Biochemist: The target is UPF0235 protein FV233_02995, from Alphaproteobacteria: MRLTVRLTPRGGRDAVDGWIRDADGAPCLKVRVAAPPVDGAANTALERLIAGSLRIAAGAVQIVAGHQGRMKRLEITGVDDEALAKVFGVPG

The starting antibody Fv, numbered sequentially along each chain, is: VH: QVKLVESGGGVVQPGRSLRLSCEASGFTISDSYMHWVRQAPGKGLEWVAVINGKYGYSYYADSVKGRFTISRDNSKNTVFMQMDSLRAEDTAVYYCHREGYHDPGGMDYWGQGTLVTVSS VL: DIQMTQSPSTLSASVGDRVTITCRASQFIYDDLAWYQQKPGKAPKLLIYKASRLASGVPSRFSGSGSETHFTLTISSLQPDDVATYYCQEYDSETVTFGQGTKVEIK

This is the structural model for those sequences.
Amino acid sequence: MRLTVRLTPRGGRDAVDGWIRDADGAPCLKVRVAAPPVDGAANTALERLIAGSLRIAAGAVQIVAGHQGRMKRLEITGVDDEALAKVFGVPG
Amino acid sequence: QVKLVESGGGVVQPGRSLRLSCEASGFTISDSYMHWVRQAPGKGLEWVAVINGKYGYSYYADSVKGRFTISRDNSKNTVFMQMDSLRAEDTAVYYCHREGYHDPGGMDYWGQGTLVTVSS
Amino acid sequence: DIQMTQSPSTLSASVGDRVTITCRASQFIYDDLAWYQQKPGKAPKLLIYKASRLASGVPSRFSGSGSETHFTLTISSLQPDDVATYYCQEYDSETVTFGQGTKVEIK
């Protein structure tokens, strides 16, 4: 399945903050990582945070778009909308 | 009890240097983003710089880039700012600030400030 | 750089009045907006974060609203203790920008 996340700049501790809407009104999950935005460290930390939250393997979460920006599109293998909603809630 | 204590302010001539210190107690700066925010007399707040306590990377306002350097010593729980090539427009009270807006409950901390005056 | 524009610059109101201060961002900043209160001679104090969340220990007469580019701070019933300068601040980038401030006075 596909998930859009926004990575909060200078996020402090790794955390999922909940749902927000982007400029087009589409839902995205707001997330924070402590790792610096250097050499893909923030991207790796993001993948691990989402995988850990869903209790799946880190390799099951991949950034497929937005590697250089704060808006990231993730591909998540082996998870459906119900499983995602159970962990992160539903968009408002 | 959380406390931030700035020191190192004073009166200096343009082109000179100062080093500010901010000693923290009641929390660990290695878990925080630490800022310097300044306020010229009678003026508003101006953000200056931030450092990540754990990893040490930093960002600066354009007005100070290349002249000011933020740093930290986690073993002393202290943040520093080296201010080189000081100008009259750098005259301000300099606050040490631990951001709260990423923490539950918005746990925000400021020091009392230290005055830097740059005049001939 | 993101620019933050507050209005009004100065506001005079009576005790008990509802006070509204606005802040406009030059670009979309989602809910990454904080409000600070600064009393004369004191360091600033965080009031609101994530546009609408009350910081710990802040009286419930303070509230924040808005998203995207247009934000408001509201004091439902102005008290003498609320005489201060109020600043909005964005944190939607690696850097930080404060608004120019709004001074609130009692008539």
């Amino acid at each position: 399945m596909r998930l859009t996340v926004r990575l909060t700049p200078r996020g402090g501790r790794d955390a999922v903050d909940g749902w927000i809407r982007d400029a087009d009104g589409a839902p995205c999950l707001k997330v924070r990582v402590a790792a610096p935005p250097v050499d893909g460290a923030a991207n790796t930390a993001l993948e691990r945070l989402i995988a850990g939250s869903l209790r799946i393997a880190a390799g099951a979460v991949q950034i497929v778009a937005g590697h250089q920006g704060r808006m990231k599109r993730l591909e998540i293998t082996g998870v459906d909308d119900e499983a995602l909603a159970k962990v992160f809630g539903v968009p408002g | 009890q959380v406390k931030l204590v700035e020191s190192g302010g004073g009166v200096v001539q343009p082109g000179r240097s100062l080093r500010l210190s901010c000693e923290a107690s009641g929390f660990t700066i290695s878990d925080s983003y630490m800022h310097w925010v300044r306020q010229a007399p009678g003026k508003g707040l101006e953000w200056v710089a931030v450092i990540n306590g754990k990893y040490g990377y930093s960002y600066y306002a354009d007005s100070v880039k290349g002249r000011f350097t933020i740093s930290r010593d986690n073993s002393k729980n202290t943040v520093f700012m080296q201010m080189d090539s000081l100008r009259a427009e750098d005259t301000a009270v300099y606050y040490c600030h631990r951001e709260g807006y990423h923490d539950p409950g918005g746990m925000d901390y400021w020091g009392q400030g230290t005055l830097v005056t740059v005049s001939s | 750089d993101i620019q933050m524009t507050q209005s009004p610059s100065t506001l005079s109101a009576s005790v008990g009045d509802r006070v509204t201060i606005t802040c406009r961002a030059s670009q979309f900043i989602y809910d990454d907006l904080a409000w600070y209160q600064q009393k004369p001679g004191k360091a600033p104090k965080l009031l609101i974060y994530k546009a609408s969340r009350l910081a710990s220990g802040v009286p419930s007469r303070f509230s924040g609203s808005g998203s995207e580019t247009h934000f408001t701070l509201t004091i439902s019933s102005l008290q003498p203790d609320d005489v201060a300068t109020y600043y909005c601040q964005e944190y939607d980038s690696e850097t930080v920008t404060f608004g120019q401030g709004t001074k609130v006075e009692i008539k």

Structural biologist: Every structure and outcome here is predicted by a model, with no binding measured.

Biochemist: What happens with VH p.His102Tyr and VL p.Glu94Arg?

Structural biologist: The mutant is predicted to bind worse. In the parent, VH His102 in CDR-H3 touches target Arg10, Gly11 and Arg32, while VL Glu94 in CDR-L3 pairs with target Arg70. Reversing that charge could cause repulsion, but the new complex is too uncertain to tell.

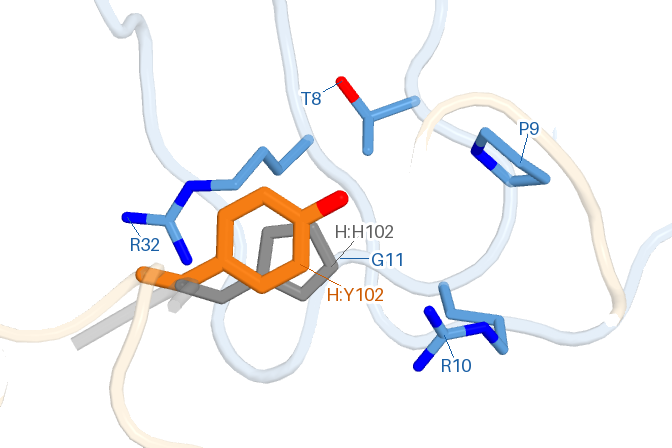
VH p.His102Tyr near target Arg10, Gly11 and Arg32, with the old side chain gray, the new orange and the target blue. In every panel, a dashed line is a polar contact in that particular model; the discussion ignores those that don't recur across predictions.

Biochemist: And VH p.Ser32Arg with p.Tyr33Val, in CDR-H1?

Structural biologist: Computed binding goes up, so this becomes the parent. VH position 32 makes no lasting contact either way. VH Val33 keeps the tyrosine's packing on target Arg10 but leaves Gly12, and VH Val50 now meets that arginine too. The smaller side chain may let the loops settle differently.

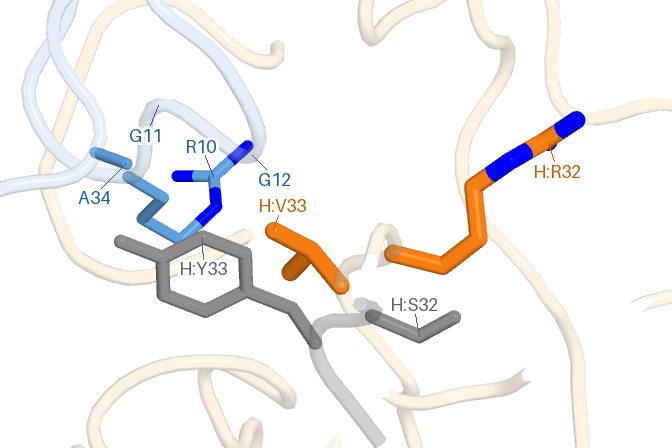
VH p.Tyr33Val and p.Ser32Arg by target Arg10, Gly11 and Gly12.

Biochemist: How about VH p.Glu99Gln with VL p.Phe28Tyr?

Structural biologist: That mutant is far less likely to bind, by the model. Glutamine removes the CDR-H3 charge that pairs with target Arg10, while tyrosine adds a hydroxyl to a CDR-L1 ring lying on target Asp22 and Ala23. No reliable arrangement emerges to show which matters.

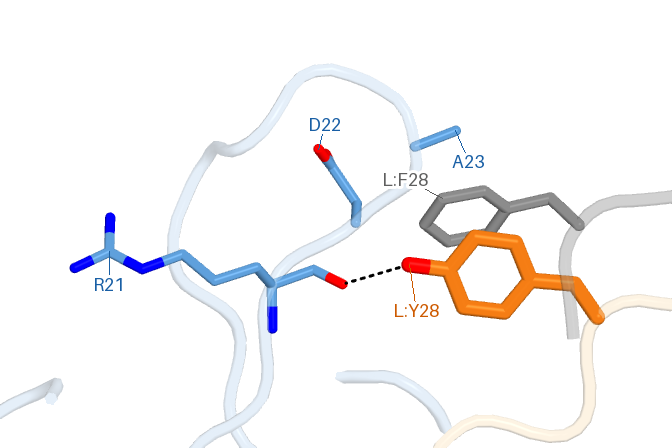
VL p.Phe28Tyr beside target Arg21, Asp22 and Ala23.

Biochemist: What do VH p.Tyr55Val and p.Tyr101Phe do?

Structural biologist: They lower computed binding. VH Tyr55 in CDR-H2 covers target Ala34, Ala35 and Pro36, whereas valine only grazes the proline. In CDR-H3, phenylalanine loses the tyrosine's contacts with target Arg13 and Arg32. Either loss could be responsible.

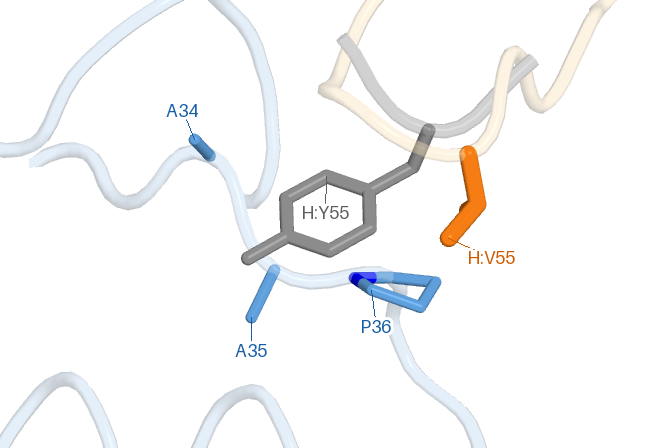
VH p.Tyr55Val by target Ala34, Ala35 and Pro36.

Biochemist: Take VH p.Met107Glu with VL p.Arg53Asn.

Structural biologist: Predicted binding improves, and both carry forward. Neither position, in CDR-H3 and CDR-L2 respectively, holds a steady target contact before or after. Elsewhere, VH Asp103 gains a salt bridge to target Arg32. Both mutations make the antibody more negative, which may suit this arginine-rich site.

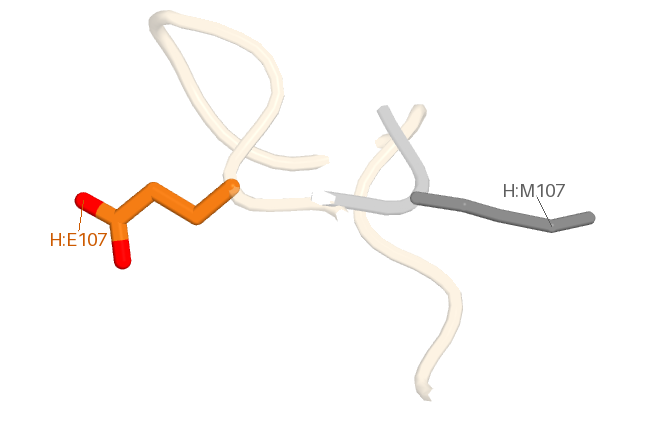
VH p.Met107Glu, with the old binder laid onto the new pose and no target residue close enough to draw.

Biochemist: What about VH p.Asp31Leu and VL p.Phe28Asp?

Structural biologist: Computed binding drops sharply. VH position 31 in CDR-H1 only brushes target Gly12 and Arg13 either way. VL Asp28 gives up most of the ring's packing and brings a negative charge near target Asp22, a plausible mismatch. The salt bridge from VH Asp103 also disappears.

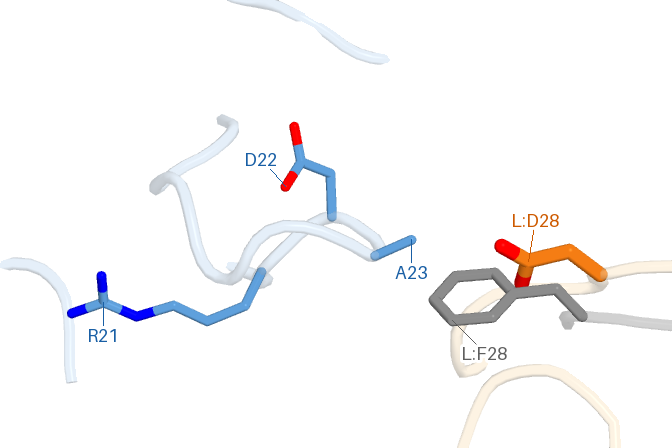
VL p.Phe28Asp near target Arg21, Asp22 and Ala23.

Biochemist: And VH p.Tyr57Val alone?

Structural biologist: It is more likely to bind, by the model, and becomes the parent. This CDR-H2 tyrosine packs on target Arg10 and Pro36 and hydrogen-bonds to the Ala34 backbone. Valine keeps only the proline contact, while VH Lys54 gains packing on target Ala34. Perhaps a compact side chain lets the loop sit better.

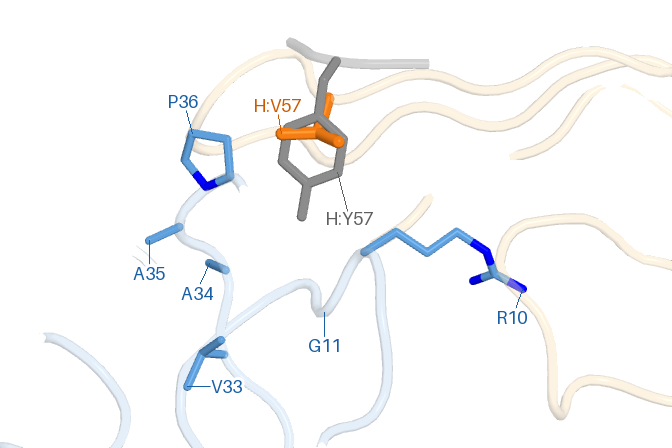
VH p.Tyr57Val by target Arg10, Ala34 and Pro36.

Biochemist: How does VH p.Asp31Asn with p.Tyr55Arg fare?

Structural biologist: It is predicted to bind much worse, with no dependable placement on the target. Asparagine removes a negative charge near target Arg13, and arginine replaces the ring covering target Ala34 to Pro36. Adding net positive charge against a basic surface may be the cost.

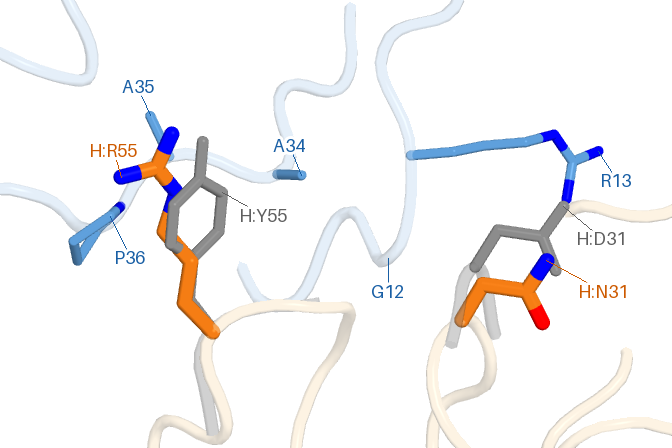
VH p.Tyr55Arg and p.Asp31Asn near target Arg13 and Ala34 to Pro36.

Biochemist: What comes of VL p.Asp31Tyr with p.Tyr91Arg?

Structural biologist: Computed binding goes down. In CDR-L1, VL position 31 trades a salt bridge with target Lys30 for packing on Ile20. In CDR-L3, the tyrosine scarcely reaches target Arg10; arginine makes a backbone hydrogen bond to it but puts two positive charges together, which may outweigh that bond.

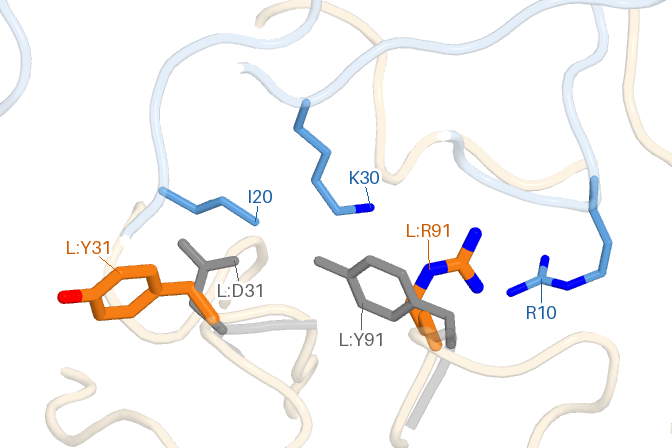
VL p.Asp31Tyr and p.Tyr91Arg by target Arg10, Ile20 and Lys30.

Biochemist: And VL p.Asp92Lys with p.Ser93Tyr, in CDR-L3?

Structural biologist: The model makes binding far less likely. VL Asp92 bridges target Arg6 and Arg70, so lysine would probably be repelled by both. Tyrosine also adds bulk where serine lightly touches target Pro9, Arg10 and Arg70. The mutant's own contacts cannot be trusted.

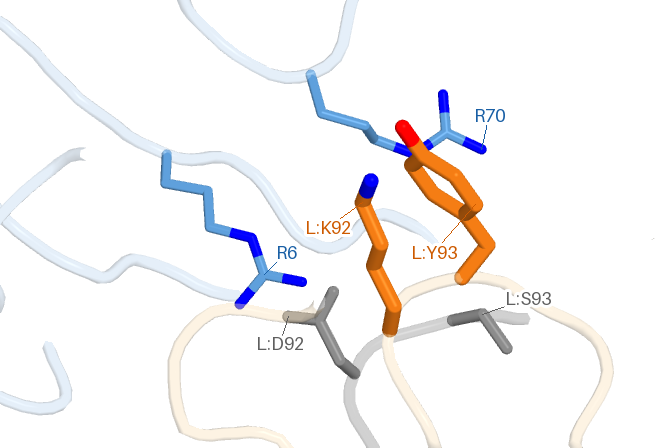
VL p.Ser93Tyr and p.Asp92Lys near target Arg6 and Arg70.

Biochemist: What does VH p.Asp31Glu do?

Structural biologist: Predicted binding is about the same, and the parent stays. Both acids just skim target Gly12 and Arg13. With the charge preserved, an extra methylene seems to matter little.

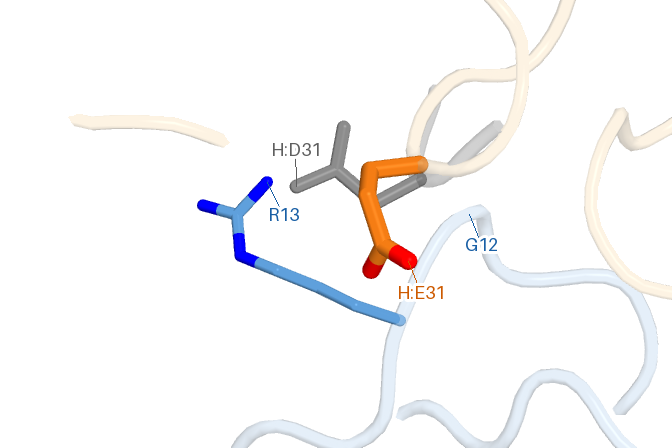
VH p.Asp31Glu beside target Gly12 and Arg13.

Biochemist: How about VH p.Val50Asp with VL p.Val96Asn?

Structural biologist: Computed binding hardly moves, so neither is kept. VH Asp50 in CDR-H2 retains the packing on target Arg10 and adds a salt bridge, but VH Glu99 loses its own, so one acid may simply replace another. VL position 96 in CDR-L3 stays at the fringe of that arginine.

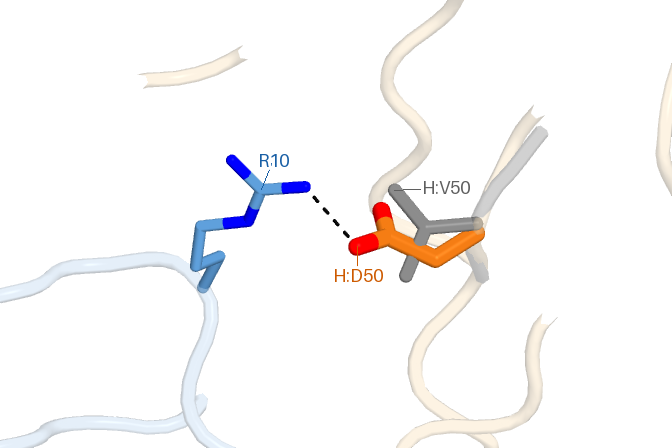
VH p.Val50Asp next to target Arg10.

Biochemist: And VH p.Val50Ala with VL p.Asp31Gly?

Structural biologist: This mutant is predicted to bind better and becomes the parent. Alanine largely withdraws from target Arg10, glycine gives up the bridge to target Lys30, and VH Glu99 loses its bridge too. VL Tyr91 gains a backbone hydrogen bond to target Arg10. Extra room or flexibility may help, but the contacts do not really explain the gain.

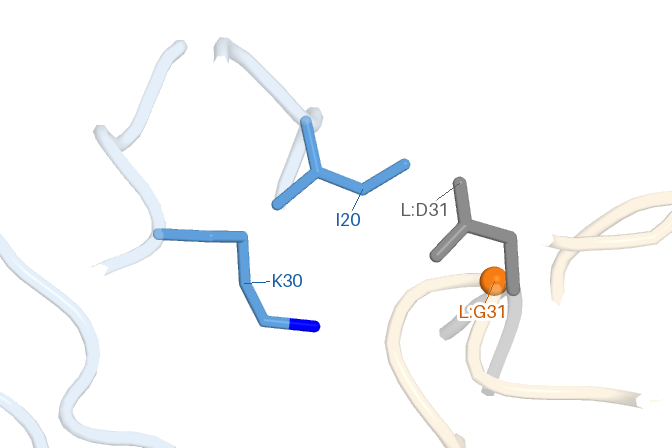
VL p.Asp31Gly near target Ile20 and Lys30.

Biochemist: What about VL p.Tyr30Asp and p.Asp32Glu, in CDR-L1?

Structural biologist: Computed binding falls a long way. VL Tyr30 packs on target Arg6, Asp22 and Met71; aspartate forms a salt bridge with Arg6 and touches Ile20, but leaves the other two. VL Glu32 preserves the bridge to target Lys30. The new ion pair may be poor compensation for a broad ring, though the longer acid could also contribute.

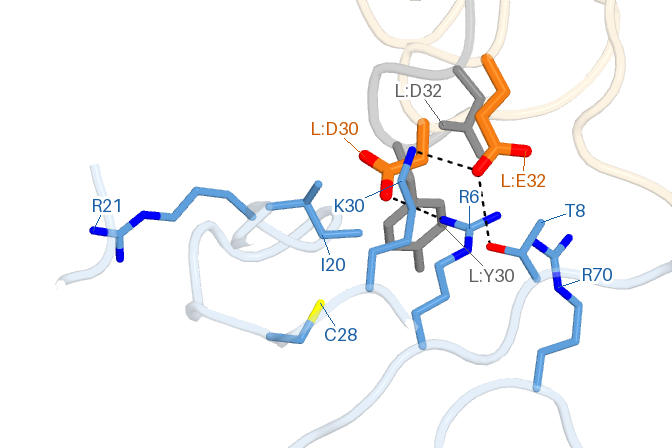
VL p.Tyr30Asp and p.Asp32Glu by target Arg6, Ile20 and Lys30.

Biochemist: Take VH p.Val33His with VL p.Gly31Val.

Structural biologist: The prediction is for much worse binding. Histidine keeps the packing on target Arg10 and adds a hydrogen bond to the Gly11 backbone, but VH Asn52 loses its bond there and VH Tyr59 leaves target Arg10. VL Val31, unlike glycine, brushes target Ile20. Larger residues at these positions may displace useful neighbors.

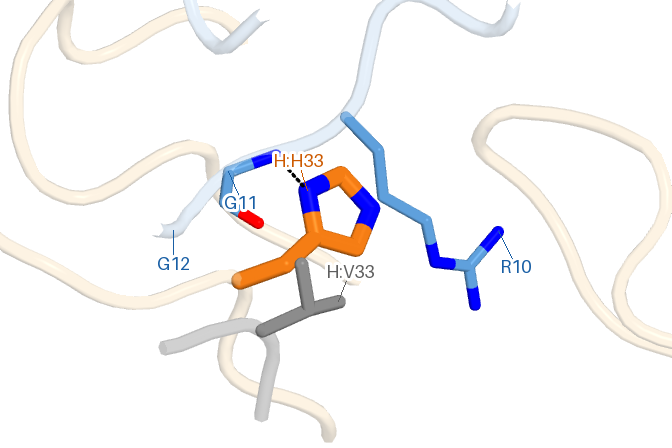
VH p.Val33His by target Arg10, Gly11 and Gly12.

Biochemist: How do VH p.Val57Asn and VL p.Glu94Asn fare?

Structural biologist: Together they are far less likely to bind, by the model. Polar VH Asn57 loosens the packing on target Pro36. VL Asn94 keeps the backbone hydrogen bond to target Arg10, though VL Tyr91 loses its own. Both the lost nonpolar contact and the missing negative charge could count.

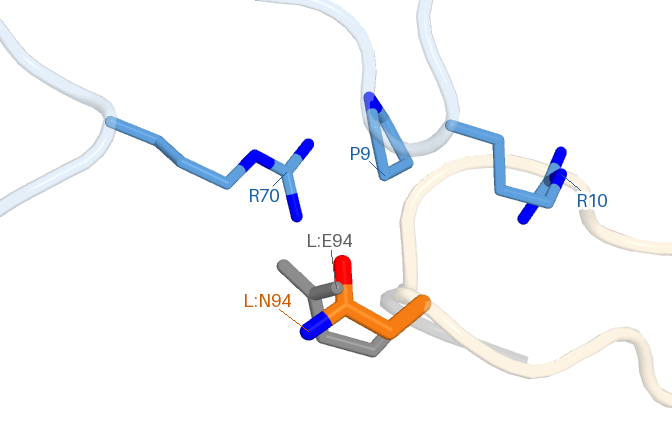
VL p.Glu94Asn near target Pro9, Arg10 and Arg70.

Biochemist: And VL p.Phe28Tyr by itself?

Structural biologist: Computed binding is essentially unchanged, and it is not kept. The ring still lies on target Asp22 and Ala23, and new hydrogen bonds to the backbone of target Arg21 and Asp22 bring no evident benefit. That points to VH p.Glu99Gln as the problem in the earlier pair, although the parent has since changed.

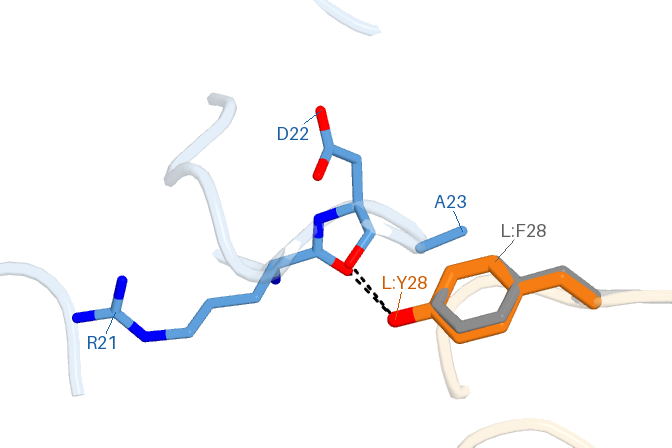
VL p.Phe28Tyr alongside target Arg21, Asp22 and Ala23.

Biochemist: What happens with VL p.Asp92Trp and p.Val96Gln?

Structural biologist: Predicted binding is far worse, and the model finds no convincing complex. Tryptophan cannot supply the aspartate's salt bridges to target Arg6 and Arg70, while VL Val96 has only marginal contact with target Arg10 to lose. Removing the acid is the likelier cause.

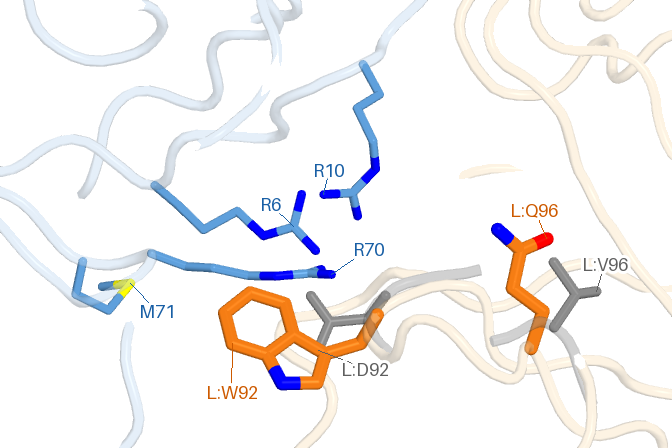
VL p.Asp92Trp and p.Val96Gln near target Arg6, Arg10 and Arg70.

Biochemist: Which design comes out best overall?

Structural biologist: The one carrying VH p.Ser32Arg, p.Tyr33Val, p.Val50Ala, p.Tyr57Val and p.Met107Glu, with VL p.Asp31Gly and p.Arg53Asn. It is predicted to bind far better than the start, with a confidently modelled interface: VH: QVKLVESGGGVVQPGRSLRLSCEASGFTISDRVMHWVRQAPGKGLEWVAAINGKYGVSYYADSVKGRFTISRDNSKNTVFMQMDSLRAEDTAVYYCHREGYHDPGGEDYWGQGTLVTVSS VL: DIQMTQSPSTLSASVGDRVTITCRASQFIYGDLAWYQQKPGKAPKLLIYKASNLASGVPSRFSGSGSETHFTLTISSLQPDDVATYYCQEYDSETVTFGQGTKVEIK

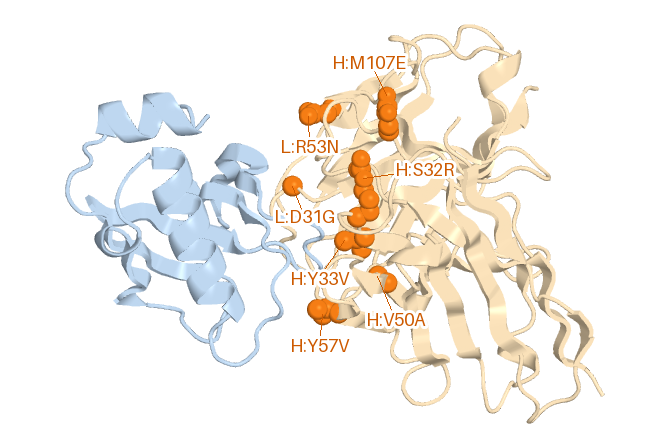
The whole final complex, with the target pale blue, the binder pale orange and side chains that differ from the start as orange spheres.

Biochemist: So what does this target want from a binder?

Structural biologist: The predictions favor acids facing its basic residues: VL Asp92 at target Arg6 and Arg70, VL Asp32 at target Lys30, and Asp or Glu at VH 31 near target Arg13. Target Arg10 is central, held by packing from VH Val33 and Tyr59 and by backbone hydrogen bonds with VL Tyr91, Ser93 and Glu94.

They also favor rings at VH 55 over target Ala34 to Pro36, at VL 28 over target Asp22 and Ala23, and at VL 30 over target Arg6 and Met71. Compact residues do well at VH 33, 50 and 57 and VL 31.

They disfavor positive charge in CDR-L3, removing the acids at VL 92, VL 94 or VH 99, and trading those rings for small or charged side chains. An added salt bridge or hydrogen bond does not guarantee a predicted gain. Most mutations come in pairs, so these preferences are largely inferred; only VH p.Tyr57Val improves computed binding as a single change.